# Side-chain choices in a minibinder for a SnoaL-like protein

The target was a SnoaL-like domain-containing protein from a Syntrophomonadaceae bacterium.

Target sequence: MGNEKRENLIIKLAMNFDNDLESKNLEKLPAYFSDDCQIELLGRTLKGREGIGEWLAWLFDNYDELRFVIINVIVKGNILFEEYAFSAVTSDGTKIQSRQAEVIEFDQCNKIRNLRLYFDRIDFAGNLLQHSVSKQEAATIK

Starting binder: SKEKKAKSLKRVLKILEALYNFAKMFGGKSKDYKPKTEEDKRFLKIIQKVEKLYERVKKELEQ

The two are predicted to dock like this:
Amino acid sequence: MGNEKRENLIIKLAMNFDNDLESKNLEKLPAYFSDDCQIELLGRTLKGREGIGEWLAWLFDNYDELRFVIINVIVKGNILFEEYAFSAVTSDGTKIQSRQAEVIEFDQCNKIRNLRLYFDRIDFAGNLLQHSVSKQEAATIK
Amino acid sequence: SKEKKAKSLKRVLKILEALYNFAKMFGGKSKDYKPKTEEDKRFLKIIQKVEKLYERVKKELEQ
């Protein structure tokens, strides 16, 4: 497969992967990854099928709605750089927005071997807390 | 009223659980981890405040 043809396939795989995340398609999502994959989450590394399962469980158990609005996608060889606006809604109706970037390295079978996620976790935690607690609720717990 | 206070506390507890679960996923904690940057230290402080608040809200609901 030529390099340009492979890069186009990688872009399609990333878009399908994002769509399957938004759809919470637990049946399809593990197949995007190699058996020896790593997911790097701001100082934590999850490995293999167990690591993927832990990450997906966190994502799907904590947010009822997920959206990934793509801002930029750049592919060079087997490496994809993706910038997106992440948005989610928690079960109590709290809306979260986070600008994020990820770097994905694909193996020779076009499986994700490494996924590195980058975002401001303090901003994320602060937005989750501040948008979720009304003045009235905050007074109740003081 | 007691019912209104309990409903508010239950909502706050769900928010704190979500924040705690976020911190577990992105706080990256083996028991050997030590924060190295100011950002790590600030995030750890946020986690500690969330844990304390969670316990206070949980105790308040049990009354």

Every binding outcome here was computed from predicted structures, and nothing was measured.

## The aromatic patch and helix 1

The first mutant combined F22D in helix 1 with F43P in helix 2. Binder F22 had rested against target F119, R121 and F124, and binder F43 against target R121 and I122. The pair was expected to reduce affinity, so the starting sequence remained the working design. No reliable complex emerged. A charge in a greasy patch and a proline in a helix were both plausible causes.

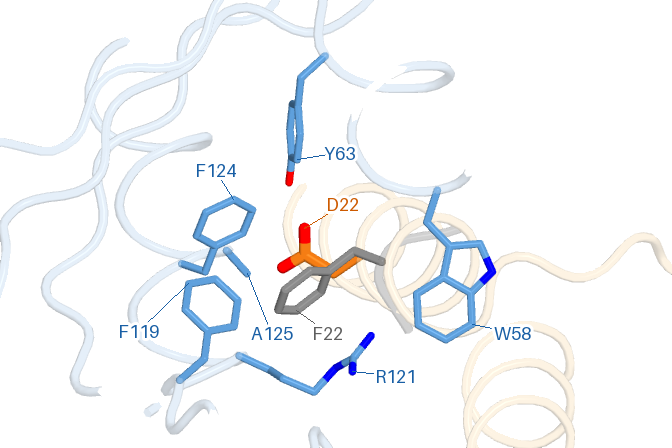
F22D near target F119, R121 and F124, with the old side chain in gray, the new one in orange and target residues in blue. Here and below, any dashes link polar atoms that lie close in one sampled model; the text goes by what most predictions agree on, which may be fewer bonds.

Next came I15L, A18V, M25F and K29Y. On the target, I15 had touched S132, A18 had grazed N62 and L128, and M25 had lain against L41, E54 and W58. The binder's loop residue K29 had no lasting partner. This mutant was far more likely to bind, by the model, and became the working design.

F25 kept the methionine's partners and added target R44, L46 and W55. L15 reached target T94, H131, S132 and K135, V18 met target T90, and Y29 still made no steady contact. Fuller hydrophobic packing probably outweighed the loss of binder R11's salt bridge to target D92, though no single substitution could be credited.

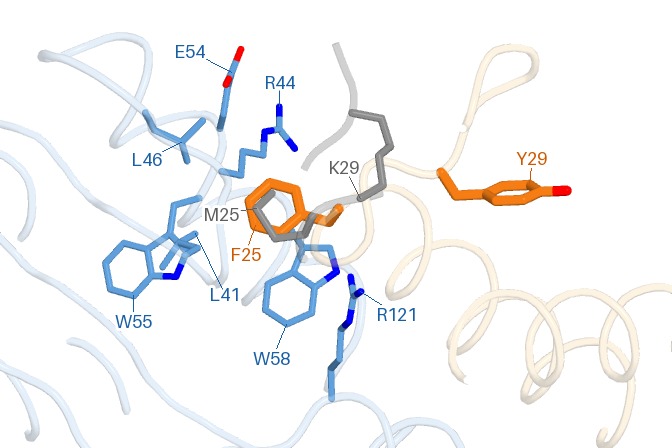
M25F and K29Y, with target residues including L41, L46, W55 and W58.

## Position 39 and the face of helix 1

E39D shortened a helix 2 glutamate that lay against target R121 and I122 and formed a salt bridge with that arginine. It was expected to reduce affinity and was dropped. The aspartate only skimmed both residues, and binder F26 lost its backbone hydrogen bond to target R121. The same charge on a shorter arm seemed to fit this site poorly.

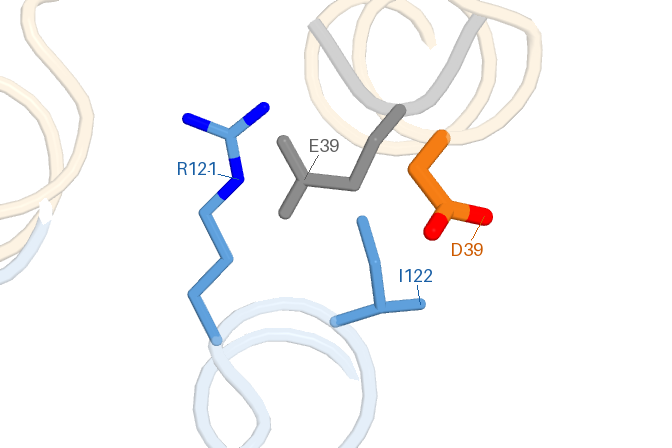
E39D beside target R121 and I122.

S8E, K10E, V18A and R56K came together. Binder V18 had contacted target T90, S8 and R56 had brushed target A139 and Q136 respectively, and K10 had no stable contact. Predicted affinity was essentially unchanged, and the working design stayed. E8 formed a salt bridge with target K135, while A18 gave up target T90. These changes may have been minor or may have cancelled out.

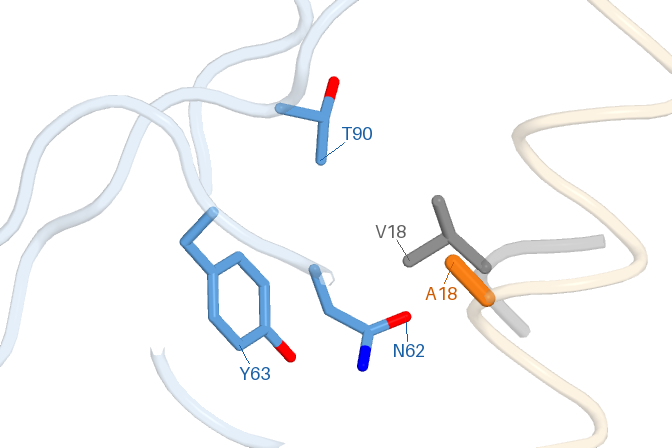
V18A near target N62, Y63 and T90.

L19S and E39P replaced a leucine lying on target A125, L128 and L129 and the glutamate paired with target R121. The model found this mutant about as likely to bind, and it was not kept. S19 retained target L128, and P39 only grazed target I122. The contacts did not explain why so little changed, but the E39 salt bridge appeared dispensable in this combination.

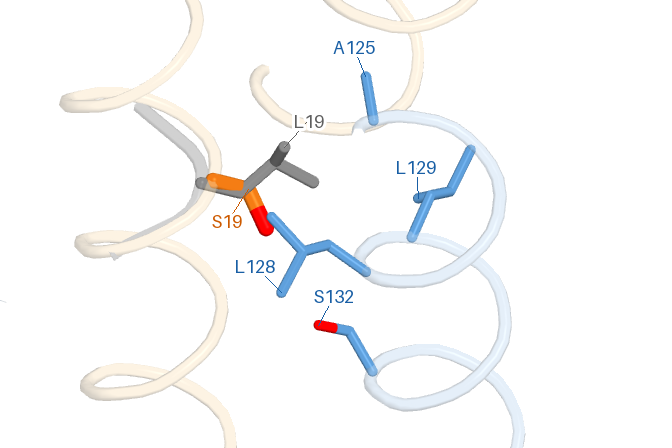
L19S with target A125, L128, L129 and S132.

L15Q was paired with E39N. The leucine had sat among target T94, H131, S132 and K135, and the glutamate against target R121 and I122. Binding became less likely, by the model. Q15 hydrogen-bonded to target S132 but lost the leucine's other partners, and N39 held target R121 through a hydrogen bond in place of the salt bridge. The new polar contacts probably failed to repay what was lost.

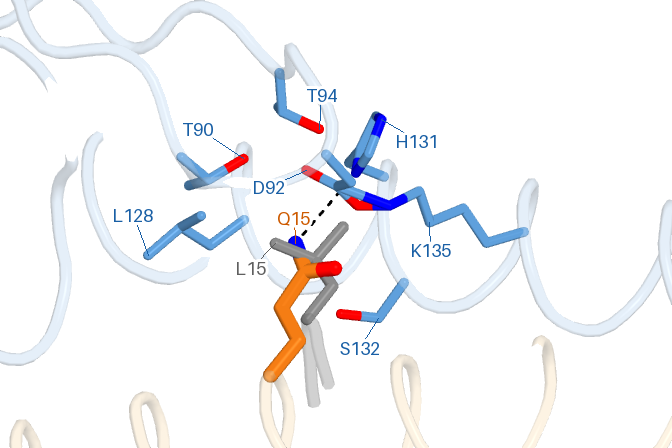
L15Q among target T94, H131, S132 and K135.

## The middle of the two helices

Another mutant carried L16I, V18A, E39H and F43Q. Binder L16 had touched target S132, and V18 target T90. E39 and F43 had shared target R121 and I122, with the ring also reaching target A125. The set was expected to reduce affinity sharply, and the model could not place the binder with confidence. Losing an aromatic ring and an acid beside the arginine may have hurt, but the helix 1 substitutions could equally have been responsible.

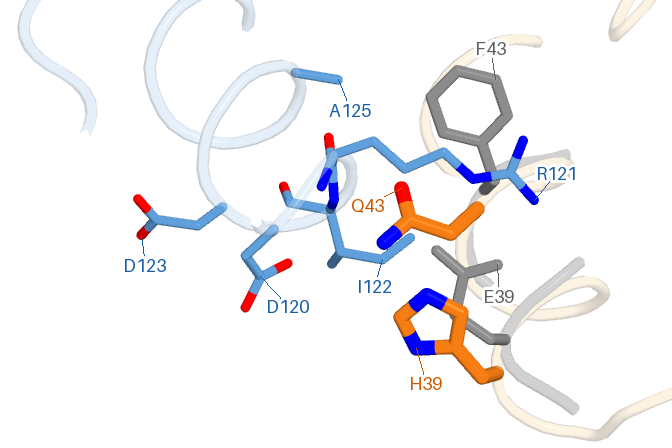
F43Q and E39H, laid onto the working design's pose, near target R121, I122 and A125.

L15P, F26H, D40P and K49M followed. L15 had occupied the site around target S132, and F26 had nestled against target L41, L42, W58 and F119. D40 had formed a salt bridge with target R121, and K49 had leaned on target L129. This mutant was much less likely to bind, by the model, and gave no dependable complex. A proline in each helix may have disturbed the fold, so the cost of the more polar histidine could not be read separately.

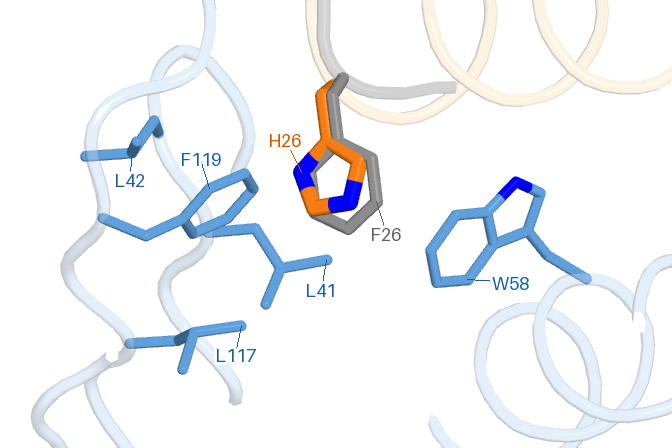
F26H with target L41, L42, W58, L117 and F119.

N21F and F22Y altered neighbours in helix 1. N21 had hydrogen-bonded to target N62, while F22 had been surrounded by target W58, F119, R121, F124 and A125. A large reduction in affinity was expected, and the binder's placement became uncertain. Phenylalanine could not supply the asparagine's hydrogen bond, and the tyrosine hydroxyl may have been hard to bury.

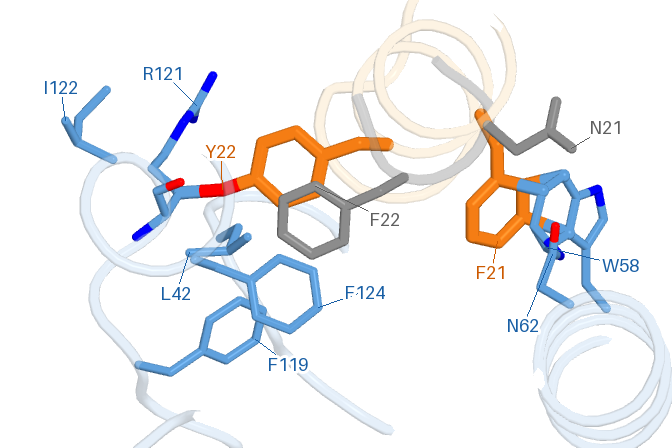
F22Y and N21F near target W58, N62, F119 and F124.

V18N, on its own, changed the valine touching target T90. The model rated binding far less likely and offered no trustworthy arrangement of the pair. Since alanine had been tolerated here in combination, the likely trouble was asparagine's polarity or its weaker preference for helices.

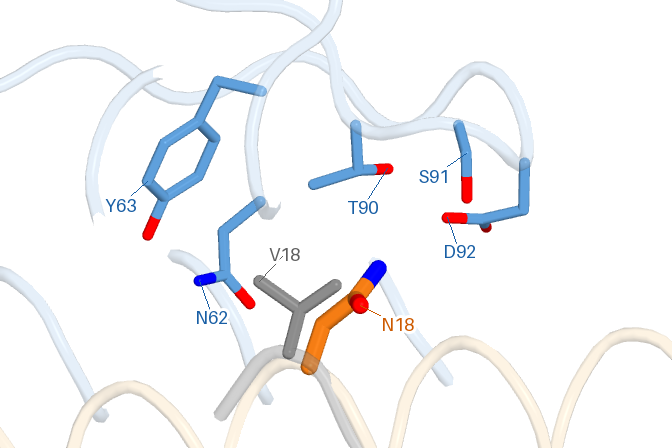
V18N near target N62, Y63 and T90.

L16I was then tried alone, at the leucine resting on target S132. It was expected to reduce affinity greatly, leaving no reliable contacts to explain why. Isoleucine's branch next to the backbone may have strained the helix or its packing. This substitution could by itself have accounted for the loss in the earlier mutant that contained it.

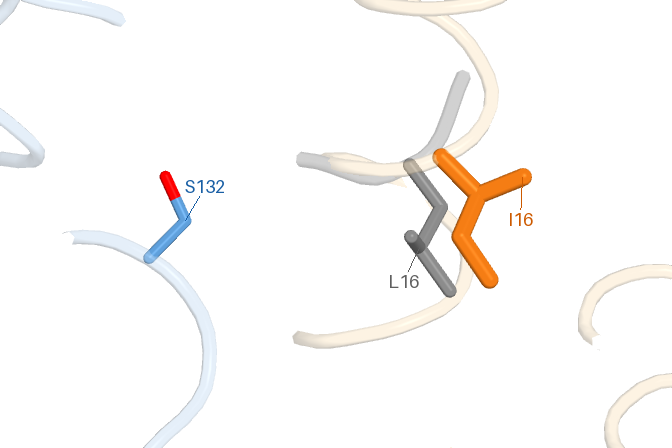
L16I beside target S132.

S8D, K24M, E39D and E60R mostly involved the rim. Binder S8 had light contact with target A139, K24 with target R44, and E60 with target Q136 and T140, while E39 bridged to target R121. By the model, the mutant was far less likely to bind, with no well-defined complex. E39D had already been unfavorable alone, and the faint contacts of the others did not explain the larger drop.

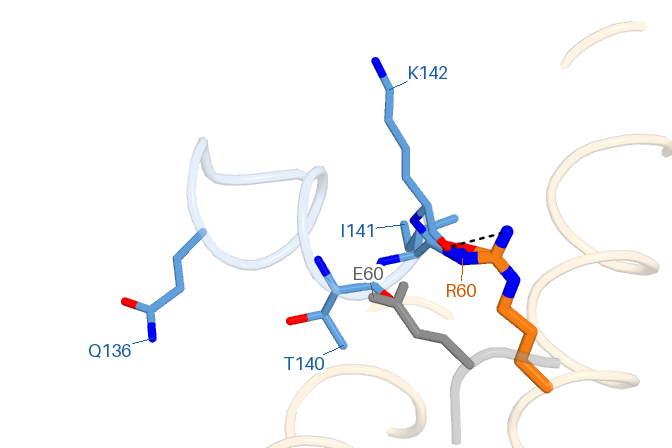
E60R near target Q136, T140, I141 and K142.

L19Y, F22L, D40E and L53F spanned both helices. L19 had covered target A125, L128 and L129, and F22 the aromatic patch around target F119. D40 had paired with target R121, and L53 had met target S132, V133 and Q136. The combination was expected to reduce affinity steeply, and no convincing binding geometry was found. Bulky rings at binder positions 19 and 53 may have crowded the interface, while leucine may have underfilled the space left by F22.

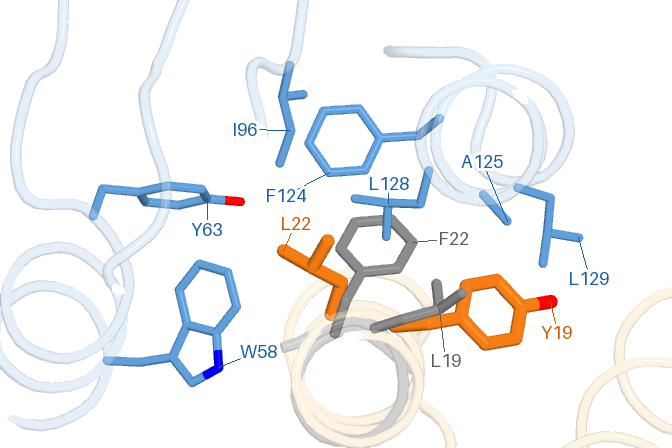
F22L and L19Y with target W58, F124, A125, L128 and L129.

## Around target R121, Y63 and Q136

G27A added a methyl group at the end of helix 1, where glycine had only brushed target R121. Binding was much less likely, by the model. A27 made similarly faint contact, but the target arginine lost both its hydrogen bond to the backbone of binder F26 and its packing against binder E39. The methyl probably disturbed this arrangement while offering nothing in return.

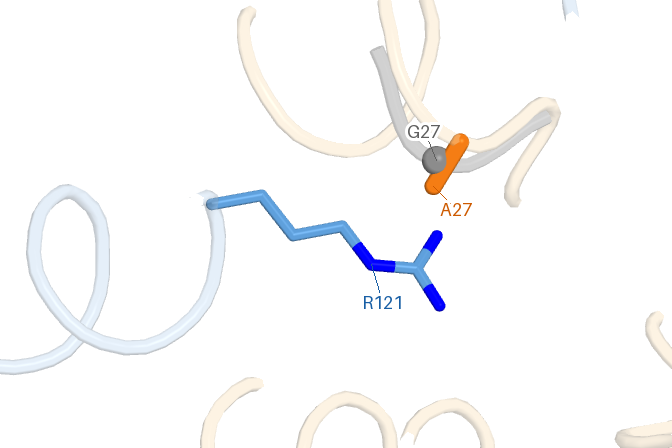
G27A beside target R121.

V18F and G27D replaced the valine on target T90 and that same glycine near target R121. Together they were expected to enhance affinity, and both entered the working design.

F18 reached into a pocket formed by target W58, N62, Y63, T90, I96, F124 and L128. D27 lay against target R121 and formed a salt bridge with it, and binder F26 gained a main-chain hydrogen bond with target L42. The ring probably filled space that valine had left empty, while aspartate, unlike alanine, offered the arginine a complementary charge. This mutant alone could not separate the two effects.

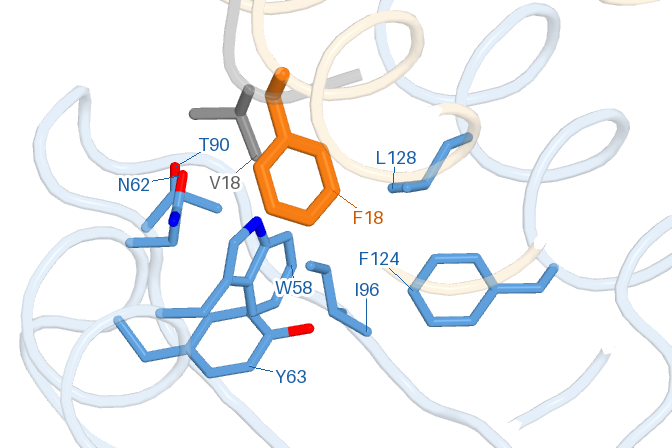
V18F among target W58, N62, Y63, T90, I96, F124 and L128.

V57T changed a helix 2 valine that had contacted target I141. The model judged binding more likely, and the substitution was carried forward. T57 sat against target Q136 instead. Binder L9 regained target A139 and binder V12 picked up target K135 and Q136, although binder S8 lost a hydrogen bond to target E137. A similarly sized but more polar side chain may have suited the glutamine and let this end of the interface settle.

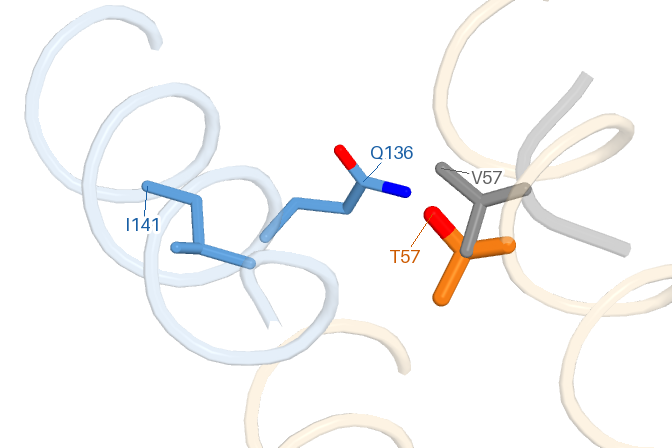
V57T with target Q136 and I141.

F18T exchanged the ring in the pocket lined by target W58, Y63 and I96 for a small polar residue. It was expected to reduce affinity substantially and was not retained. T18 held no persistent target contact. As a lone substitution, it supported the inference that filling this pocket mattered.

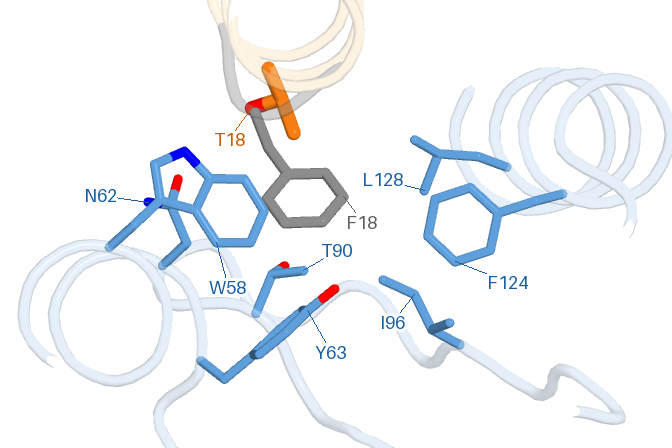
F18T with target residues including W58, Y63, I96 and F124.

F18V and E39D changed the same pocket residue along with the glutamate on target R121 and I122. This mutant was far less likely to bind than the working design, by the model. V18 reached only target N62, D39 traded the salt bridge for a backbone hydrogen bond to target R121, and binder F26 lost its main-chain bonds with target L42 and G43. The emptied pocket and the shorter acid probably both contributed.

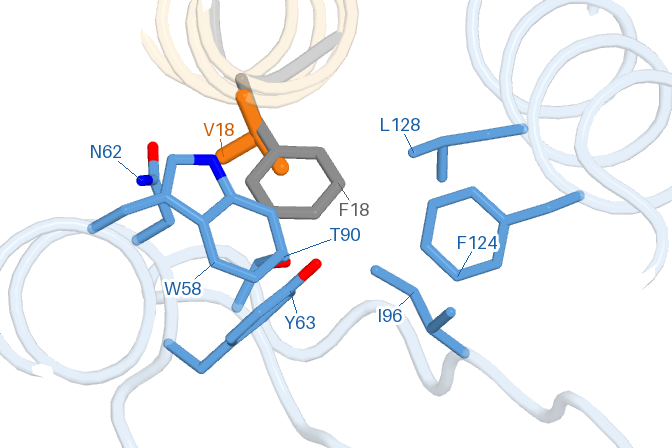
F18V with target residues including W58, N62, Y63 and T90.

## The interface as a whole

The best design carried I15L, A18F, M25F, G27D, K29Y and V57T relative to the start. It was far more likely to bind, by the model, and its interface was predicted with confidence.

Final binder: SKEKKAKSLKRVLKLLEFLYNFAKFFDGYSKDYKPKTEEDKRFLKIIQKVEKLYERTKKELEQ

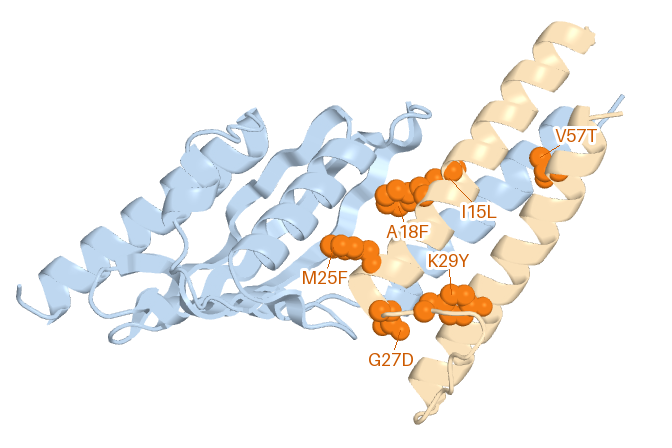
The whole final complex, with the target in pale blue, the binder in pale orange and side chains that differ from the start as orange spheres.

The predictions favored a helix 1 face rich in phenylalanine, with binder F18, F22, F25 and F26 gathered around target W58. The evidence was most direct for F18, in the pocket beside target Y63 and I96. Leucines at binder positions 15 and 16 covered target S132, while binder L19, F43 and I46 lay along the hydrophobic stretch from target I122 to L129. Binder D27, E39 and D40 surrounded target R121 with negative charge. Glutamate was preferred to aspartate at position 39, and threonine to valine at position 57.

The predictions disfavored small polar residues at binder position 18, isoleucine at 16 and alanine at 27. Replacing F22, F26 or F43, or putting proline at 15, 40 or 43, also accompanied lower predicted affinity, although these were only ever tested alongside other substitutions.